# Reshaping a nanobody for a nucleotidyltransferase domain

The surface this nanobody covers belongs to a bacterial nucleotidyltransferase domain protein. It spans helices, strands and loops, and mixes nonpolar side chains with charged ones.

Target: MPINEEILKIKDIILNSVDCERIYLFGSYAYGTPTADSDYDFYVVLKDDFPEKPIIAMEMINRSLMNFNTRMPIDVLANYKNRFEYRSSQPTIERKINKEGILLYG

Starting nanobody: QVQLVESGGGLVQAGGSLRLSCAASGYTYSIFAVGWFRQAPGKEREGVAAMYYTFDIDLYADSVKGRFTISRDKGKNTVYLQMDSLKPEDTATYYCAAQERLSRGLFEEQWGQGTQVTVSS

A model of the two together, with the target as the first chain:
Amino acid sequence: MPINEEILKIKDIILNSVDCERIYLFGSYAYGTPTADSDYDFYVVLKDDFPEKPIIAMEMINRSLMNFNTRMPIDVLANYKNRFEYRSSQPTIERKINKEGILLYG
Amino acid sequence: QVQLVESGGGLVQAGGSLRLSCAASGYTYSIFAVGWFRQAPGKEREGVAAMYYTFDIDLYADSVKGRFTISRDKGKNTVYLQMDSLKPEDTATYYCAAQERLSRGLFEEQWGQGTQVTVSS
């Protein structure tokens, strides 16, 4: 599925909200099967020295997205780079994202 | 807050099968994911299988793929790990863990107490 302008705008909002290493698109928009009811799914790999816990980073991003005008639900997950890398070695969604996600930034 | 209780562990000969159960109760919110992990003495805990409800995805460690199957009861309170073709290296304490979705972007993780699986040669 090609990356649309809406996805790129969301990526830019995320990048301006938190200091991060990478941003991935995952889920149906990354794997080529989106429907009209599909969510946009983003994973944010935070720098290891990011000063807040990942749950706070997710809250910061969600707050920045509150006024973004889209009909699609937007899900954002986040973790530190070292945790993303560890979890990528395990049977987790991070492993699938690392292998099959679309790198939007980083 | 979700509470998890594992059962179904035991002693089995190599080549045999066991089915682990993870009974979940006390949900206030929806479950996002349930996973099975294991830890052998002197080793780090490792992921075995996970079920991500939102994405309808089941994931497996390479070492168990094709031998283990994660599933759930359509009644929704129990997740299973069917373990076939067991090997001595599968010997470990098996834990289930769940991520409960409290709100958008907010998750809480809970762990069970563990159940022992011993595979004799």

All structures and binding changes here are a model's predictions, not observations. Numbering runs sequentially along each chain, not by an antibody scheme. Every substitution is in the binder, within its CDRs (the recognition loops). Each mutant is built on and compared with the reference, the best design so far.

## Phenylalanine 55 to tyrosine

What is the predicted effect of this CDR2 substitution on binding?

Result: Positive. The starting design has no reliable placement, whereas Tyr55 rests against target Phe26 and Ile93 and hydrogen-bonds to target Asp75. Its hydroxyl plausibly anchors the ring where nonpolar surface meets an acid. This mutant becomes the reference.

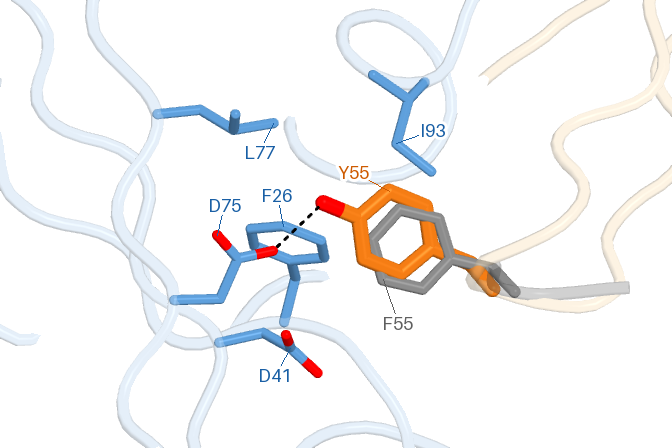
Phenylalanine 55 to tyrosine near target Phe26, Asp75 and Ile93, with the old side chain gray, the new one orange and target residues blue. In every panel, a dashed line is a polar contact in that particular model; some don't hold up in repeat predictions, and the text doesn't count them.

## Leucine 102 to aspartate

How does this CDR3 mutant stack up against the reference?

Result: Ahead of it, by prediction. Neither side chain keeps a steady target contact, so the benefit may be indirect. Binder Phe32 and Leu106 gain packing on target Leu77, and binder Arg104 on target Glu59. Meanwhile, binder Arg104, Leu106 and Phe107 lose contacts with target Ile74, Ile55 and Leu77, respectively. Asp102 is kept.

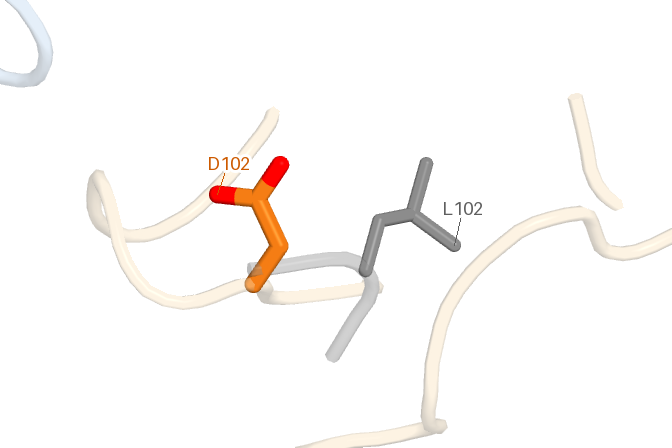
Leucine 102 to aspartate, with no target residue close enough to draw.

## Isoleucine 57 to leucine, leucine 59 to methionine

Is the binder improved by these CDR2 substitutions?

Result: In the model, it appears so. Leu57 keeps isoleucine's contact with target Lys96 and adds Ile93. The longer, flexible Met59 extends from target Pro91 and Thr92 to Arg95 and Lys96, whose carbon stems offer nonpolar surface. Binder Arg104 also gains a salt bridge to target Glu59. Both substitutions carry forward, with the credit undivided.

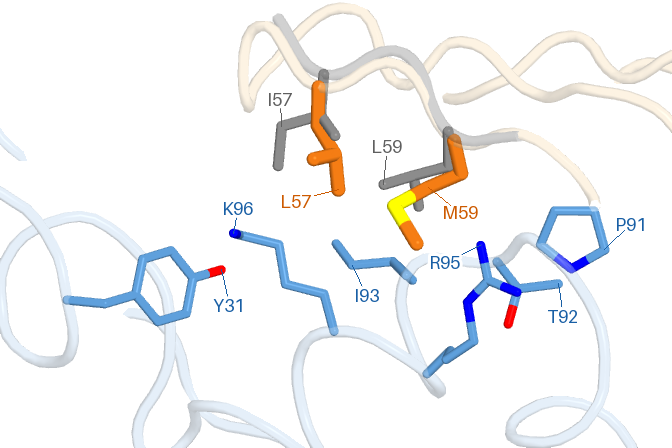
Isoleucine 57 to leucine and leucine 59 to methionine near target Pro91, Thr92, Ile93, Arg95 and Lys96.

## Phenylalanine 32 to tyrosine, tyrosine 55 to phenylalanine, aspartate 58 to threonine, methionine 59 to leucine

What do these CDR1 and CDR2 substitutions do to predicted binding?

Result: The effect is negative. Tyr32 only grazes target Leu77, where phenylalanine packed. Phe55 cannot hydrogen-bond to target Asp75, and Leu59 falls short of target Arg95 and Lys96. Position 58 stays out of contact, and binder Arg104 loses its salt bridge. Any of these losses could contribute, and the reference stands.

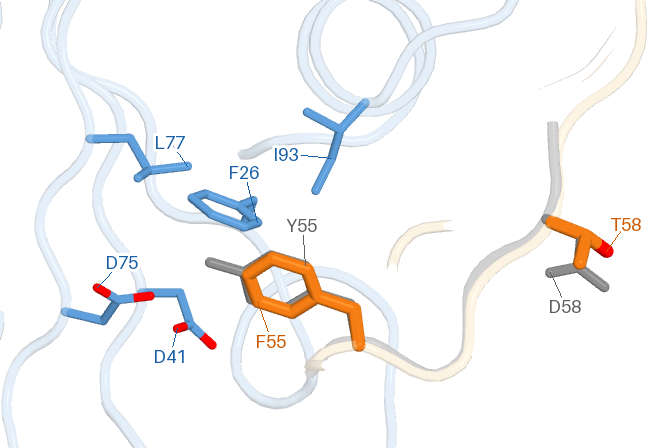
Tyrosine 55 to phenylalanine and aspartate 58 to threonine, with target Phe26, Asp75 and Ile93.

## Tyrosine 55 to phenylalanine, leucine 57 to isoleucine

Where does this CDR2 mutant stand against the reference?

Result: Behind it, in the prediction. Phe55 touches target Phe26 and Asp41 but gives up Ile93 and the hydrogen bond to Asp75. Ile57 also lets go of target Ile93. The loss fits the earlier gain from the hydroxyl, though both reversions may matter. Neither is kept.

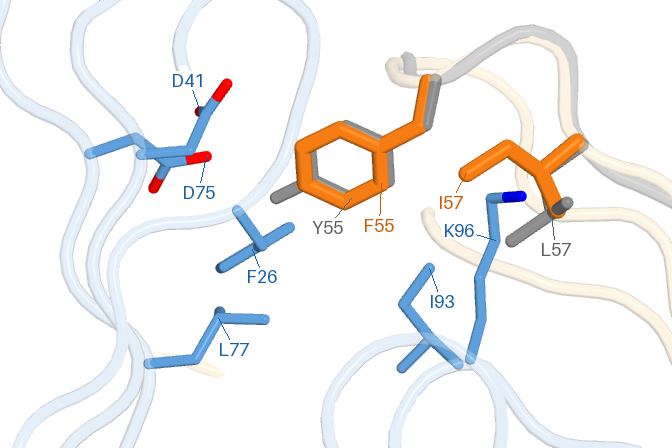
Tyrosine 55 to phenylalanine and leucine 57 to isoleucine near target Phe26, Asp41, Asp75, Ile93 and Lys96.

## Leucine 106 to isoleucine

Does this CDR3 substitution improve the binder?

Result: It appears not; predicted binding hardly changes. Both isomers lie against target Leu77, suggesting that either nonpolar shape serves. Binder Arg104 trades its salt bridge with target Glu59 for packing on target Ile55. The reference stays.

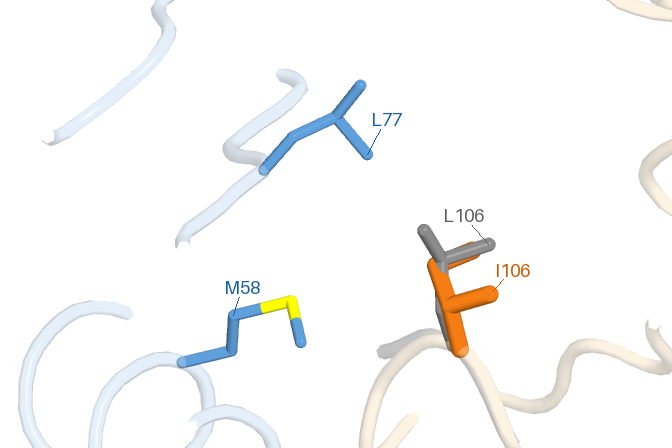
Leucine 106 to isoleucine beside target Met58 and Leu77.

## Methionine 59 to arginine

What is the computed effect of this CDR2 substitution?

Result: Strongly negative. The binder can no longer be placed reliably. Methionine lay along target Pro91, Thr92, Arg95 and Lys96, and a positive charge there would probably be repelled by the last two. Met59 stays.

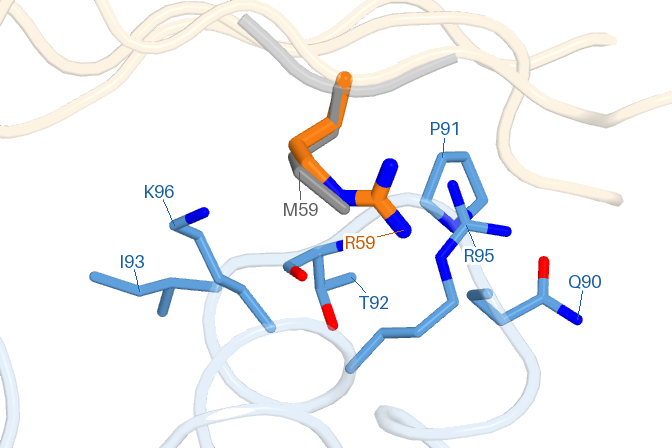
Methionine 59 to arginine, laid onto the earlier pose near target Pro91, Thr92, Arg95 and Lys96.

## Phenylalanine 32 to leucine, tyrosine 52 to arginine

How does this CDR1 and CDR2 mutant compare with the reference?

Result: Far behind it in the model, with no dependable pose. Phe32 covered target Leu77, while Tyr52 lay on target Thr92 and Ile93 and hydrogen-bonded to the Ile93 backbone. Removing either ring could be responsible, and both are retained.

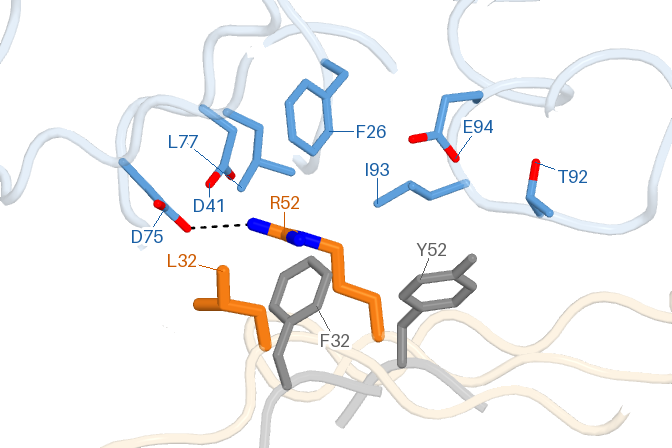
Phenylalanine 32 to leucine and tyrosine 52 to arginine near target Leu77, Thr92 and Ile93.

## Glutamate 108 to tryptophan

Is the binder improved by this CDR3 substitution?

Result: It appears not; predicted binding worsens sharply. Glutamate only brushes target Lys53, and tryptophan only brushes target Arg87. However, the salt bridges from binder Arg101 to target Asp75 and from binder Arg104 to target Glu59 disappear, so the bulky ring may displace the loop. Glu108 stays.

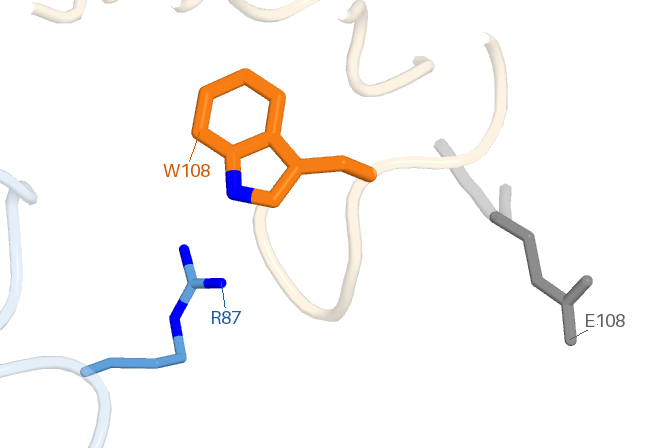
Glutamate 108 to tryptophan near target Arg87, with the old binder laid onto the new pose.

## Phenylalanine 107 to tyrosine

What effect does this CDR3 substitution have on predicted binding?

Result: Neutral. Either ring sits on target Ile55. Binder Leu106 picks up target Met58, and binder Glu109 forms a salt bridge with target Arg83, but the added contacts bring no clear gain. The reference is unchanged.

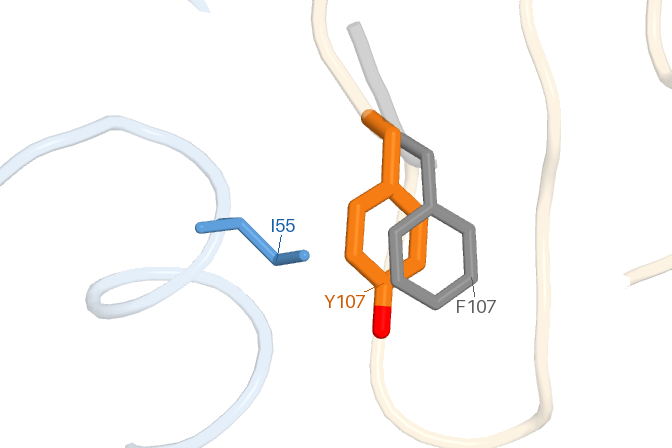
Phenylalanine 107 to tyrosine beside target Ile55.

## Phenylalanine 32 to glutamate, leucine 57 to phenylalanine

How does this CDR1 and CDR2 mutant measure up to the reference?

Result: Far behind it, as modelled. Phe57 preserves the contacts with target Ile93 and Lys96, but Glu32 leaves target Leu77. Binder Arg104 and Phe107 also lose target Glu59 and Ile55, respectively. A charge facing nonpolar surface is the likelier cause, though it is not tested alone. Neither substitution is kept.

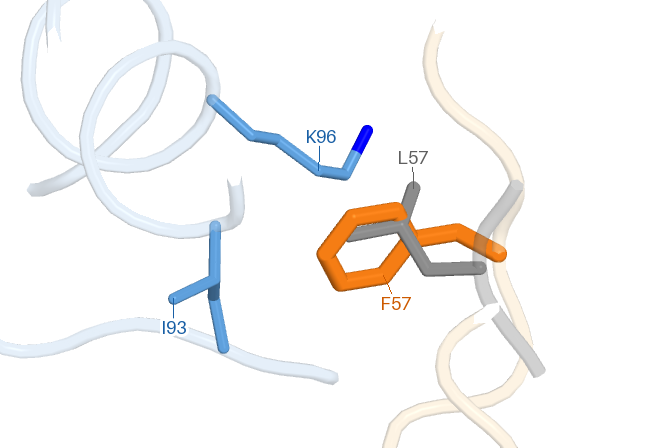
Leucine 57 to phenylalanine beside target Ile93 and Lys96.

## Tyrosine 52 to lysine

Does this CDR2 substitution make a better binder?

Result: It appears not; predicted binding falls steeply, and the placement becomes uncertain. Lysine probably cannot reproduce the ring's flat packing on target Thr92 and Ile93 together with its hydrogen bond to the backbone. Tyr52 stays.

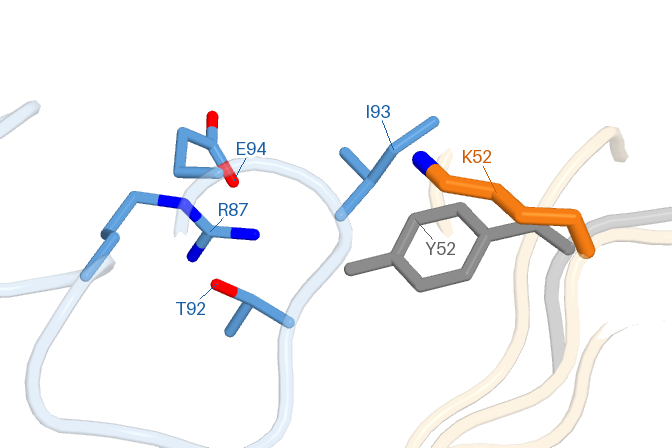
Tyrosine 52 to lysine, laid onto the earlier pose near target Thr92, Ile93 and Glu94.

## Serine 103 to threonine

What is the modelled effect of this CDR3 substitution?

Result: Neutral. Both residues only skim target Asn62, so the extra methyl group seems to find little to grip. Ser103 stays.

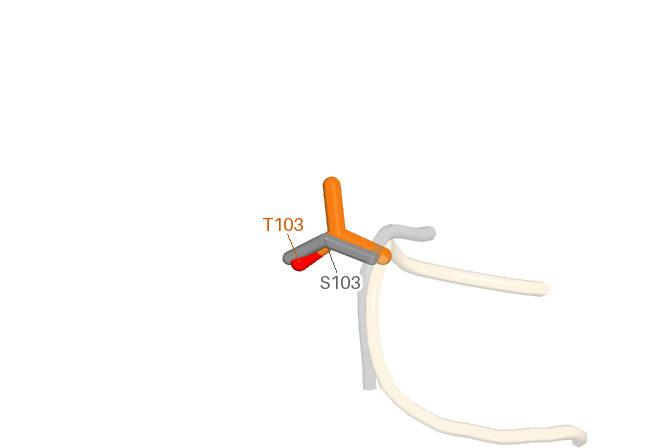
Serine 103 to threonine, with no target residue close enough to draw.

## Threonine 54 to lysine, glutamine 99 to glutamate, leucine 106 to isoleucine, phenylalanine 107 to tyrosine

How does this CDR2 and CDR3 mutant stack up against the reference?

Result: Ahead of it, by prediction. Positions 54 and 99 had no steady contacts. Now Lys54 forms salt bridges with target Asp39 and Asp75, and Glu99 with target Arg87. Ile106 adds target Met58 to Leu77, while Tyr107 remains on target Ile55.

The substitutions at 106 and 107 were each neutral alone, which points to the complementary charges, although neither charge is tested separately. All four carry forward.

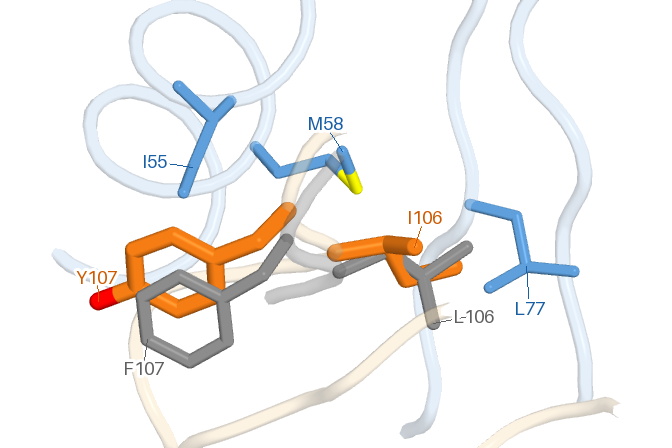
Leucine 106 to isoleucine and phenylalanine 107 to tyrosine near target Ile55, Met58 and Leu77.

## Glycine 105 to glutamate

Is the binder improved by this CDR3 substitution?

Result: It appears not; the prediction is about the same. Glycine grazes target Ile55 and Met58, whereas glutamate hydrogen-bonds to target Asn79 and pairs with target Arg83. A like-charge approach between binder Lys65 and target Arg95 also disappears.

However, binder Arg104 nears the positive target Arg87 and stops packing on target Glu59, and binder Ile106 leaves target Leu77. Gains and losses may cancel, and Gly105 stays.

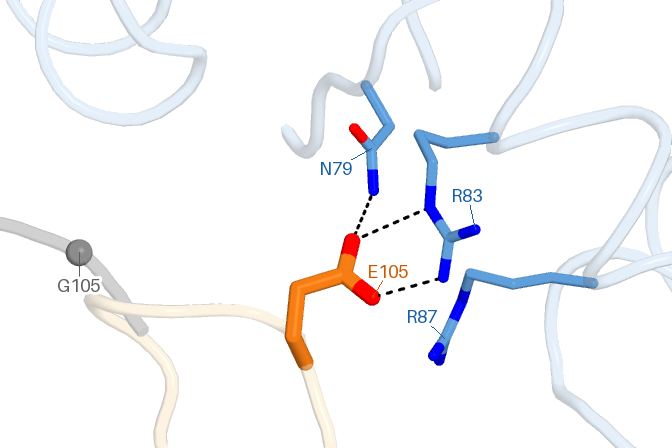
Glycine 105 to glutamate near target Asn79, Arg83 and Arg87, with the old binder laid onto the new pose.

## Aspartate 58 to threonine

What does this CDR2 substitution do to predicted binding?

Result: The effect is neutral. Neither residue holds a target contact, and binder Arg104 loses packing on target Glu59 at no clear cost. This suggests that Thr58 mattered little in the earlier combined mutant. Asp58 stays.

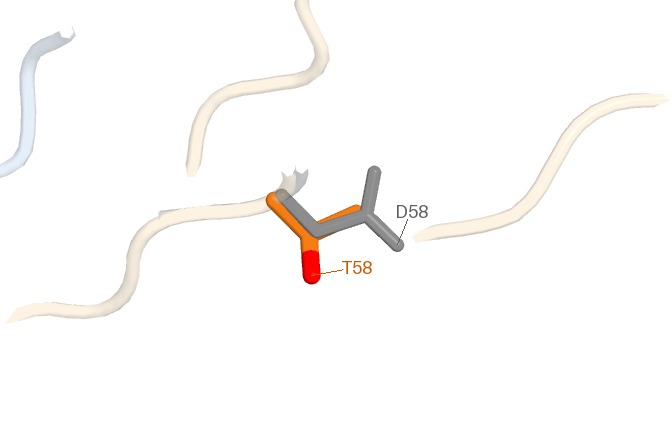
Aspartate 58 to threonine, with no target residue close enough to draw.

## Tyrosine 52 to arginine, arginine 101 to leucine

Where does this CDR2 and CDR3 mutant stand against the reference?

Result: Far behind it in the model, without a trustworthy pose. The ring on target Thr92 and Ile93 is gone, and leucine cannot replace Arg101's salt bridge to target Asp75. Losing Tyr52 might suffice, so the bridge's own worth remains uncertain. The reference holds.

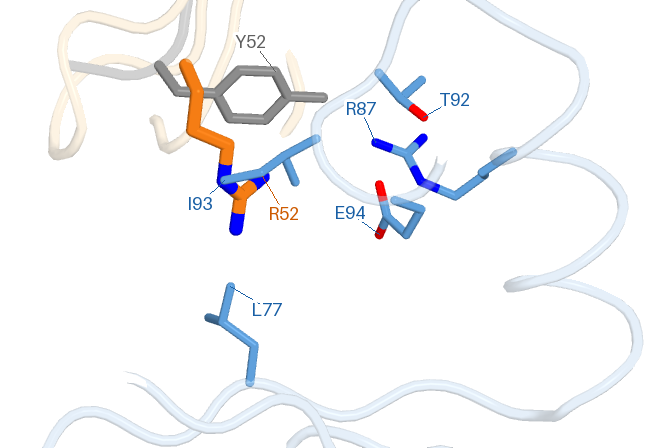
Tyrosine 52 to arginine near target Thr92, Ile93 and Glu94.

## Tyrosine 52 to leucine, lysine 54 to histidine, tyrosine 55 to asparagine, methionine 59 to leucine

Do these CDR2 substitutions improve the binder?

Result: It appears not; predicted binding is much worse, and no clear pose emerges. Both rings against target Ile93 go, along with the firm positive charge facing target Asp39 and Asp75 and methionine's long reach. No single substitution can be blamed, and none is kept.

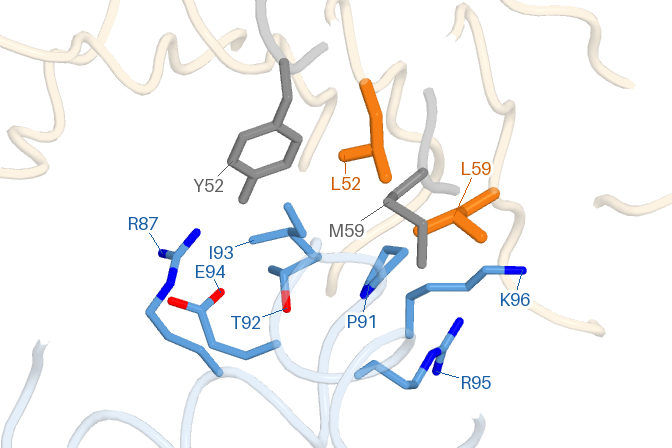
Tyrosine 52 to leucine and methionine 59 to leucine near target Pro91, Thr92, Ile93, Arg95 and Lys96.

## What this target wants

The best design carries Lys54, Tyr55, Leu57, Met59, Glu99, Asp102, Ile106 and Tyr107. It is predicted to bind far better than the start, with a confidently modelled interface.

Final nanobody: QVQLVESGGGLVQAGGSLRLSCAASGYTYSIFAVGWFRQAPGKEREGVAAMYYKYDLDMYADSVKGRFTISRDKGKNTVYLQMDSLKPEDTATYYCAAEERDSRGIYEEQWGQGTQVTVSS

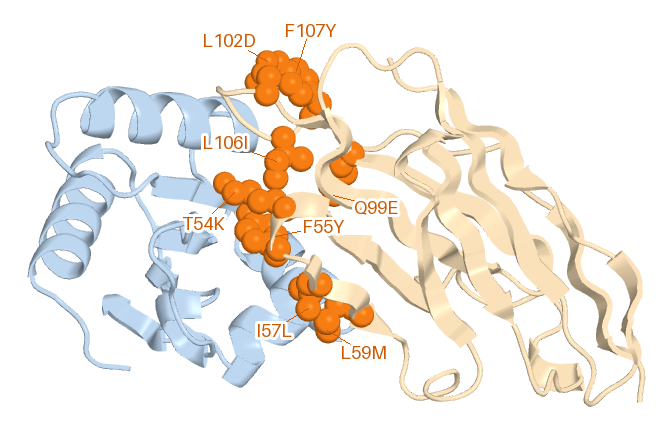
The final complex, with the target pale blue, the binder pale orange and side chains that differ from the start as orange spheres.

The predictions favor a CDR2 fitted around target Ile93. Binder Tyr52 and Tyr55 each combine ring packing with a hydrogen bond, while Leu57 and the long, uncharged Met59 cover the stretch through target Lys96.

They also favor nonpolar cover for target Leu77, Met58 and Ile55, supplied by binder Phe32, leucine or isoleucine at 106, and an aromatic ring at 107. Charges appear to work best when paired: binder Lys54 and Arg101 at the acidic patch around target Asp75, and binder Glu99 at target Arg87. Aspartate is preferred to leucine at binder position 102, despite making no steady contact.

On the binder, the predictions argue against replacing Tyr52, removing the hydroxyl of Tyr55, or placing arginine at 59, tryptophan at 108 and probably an acid at 32.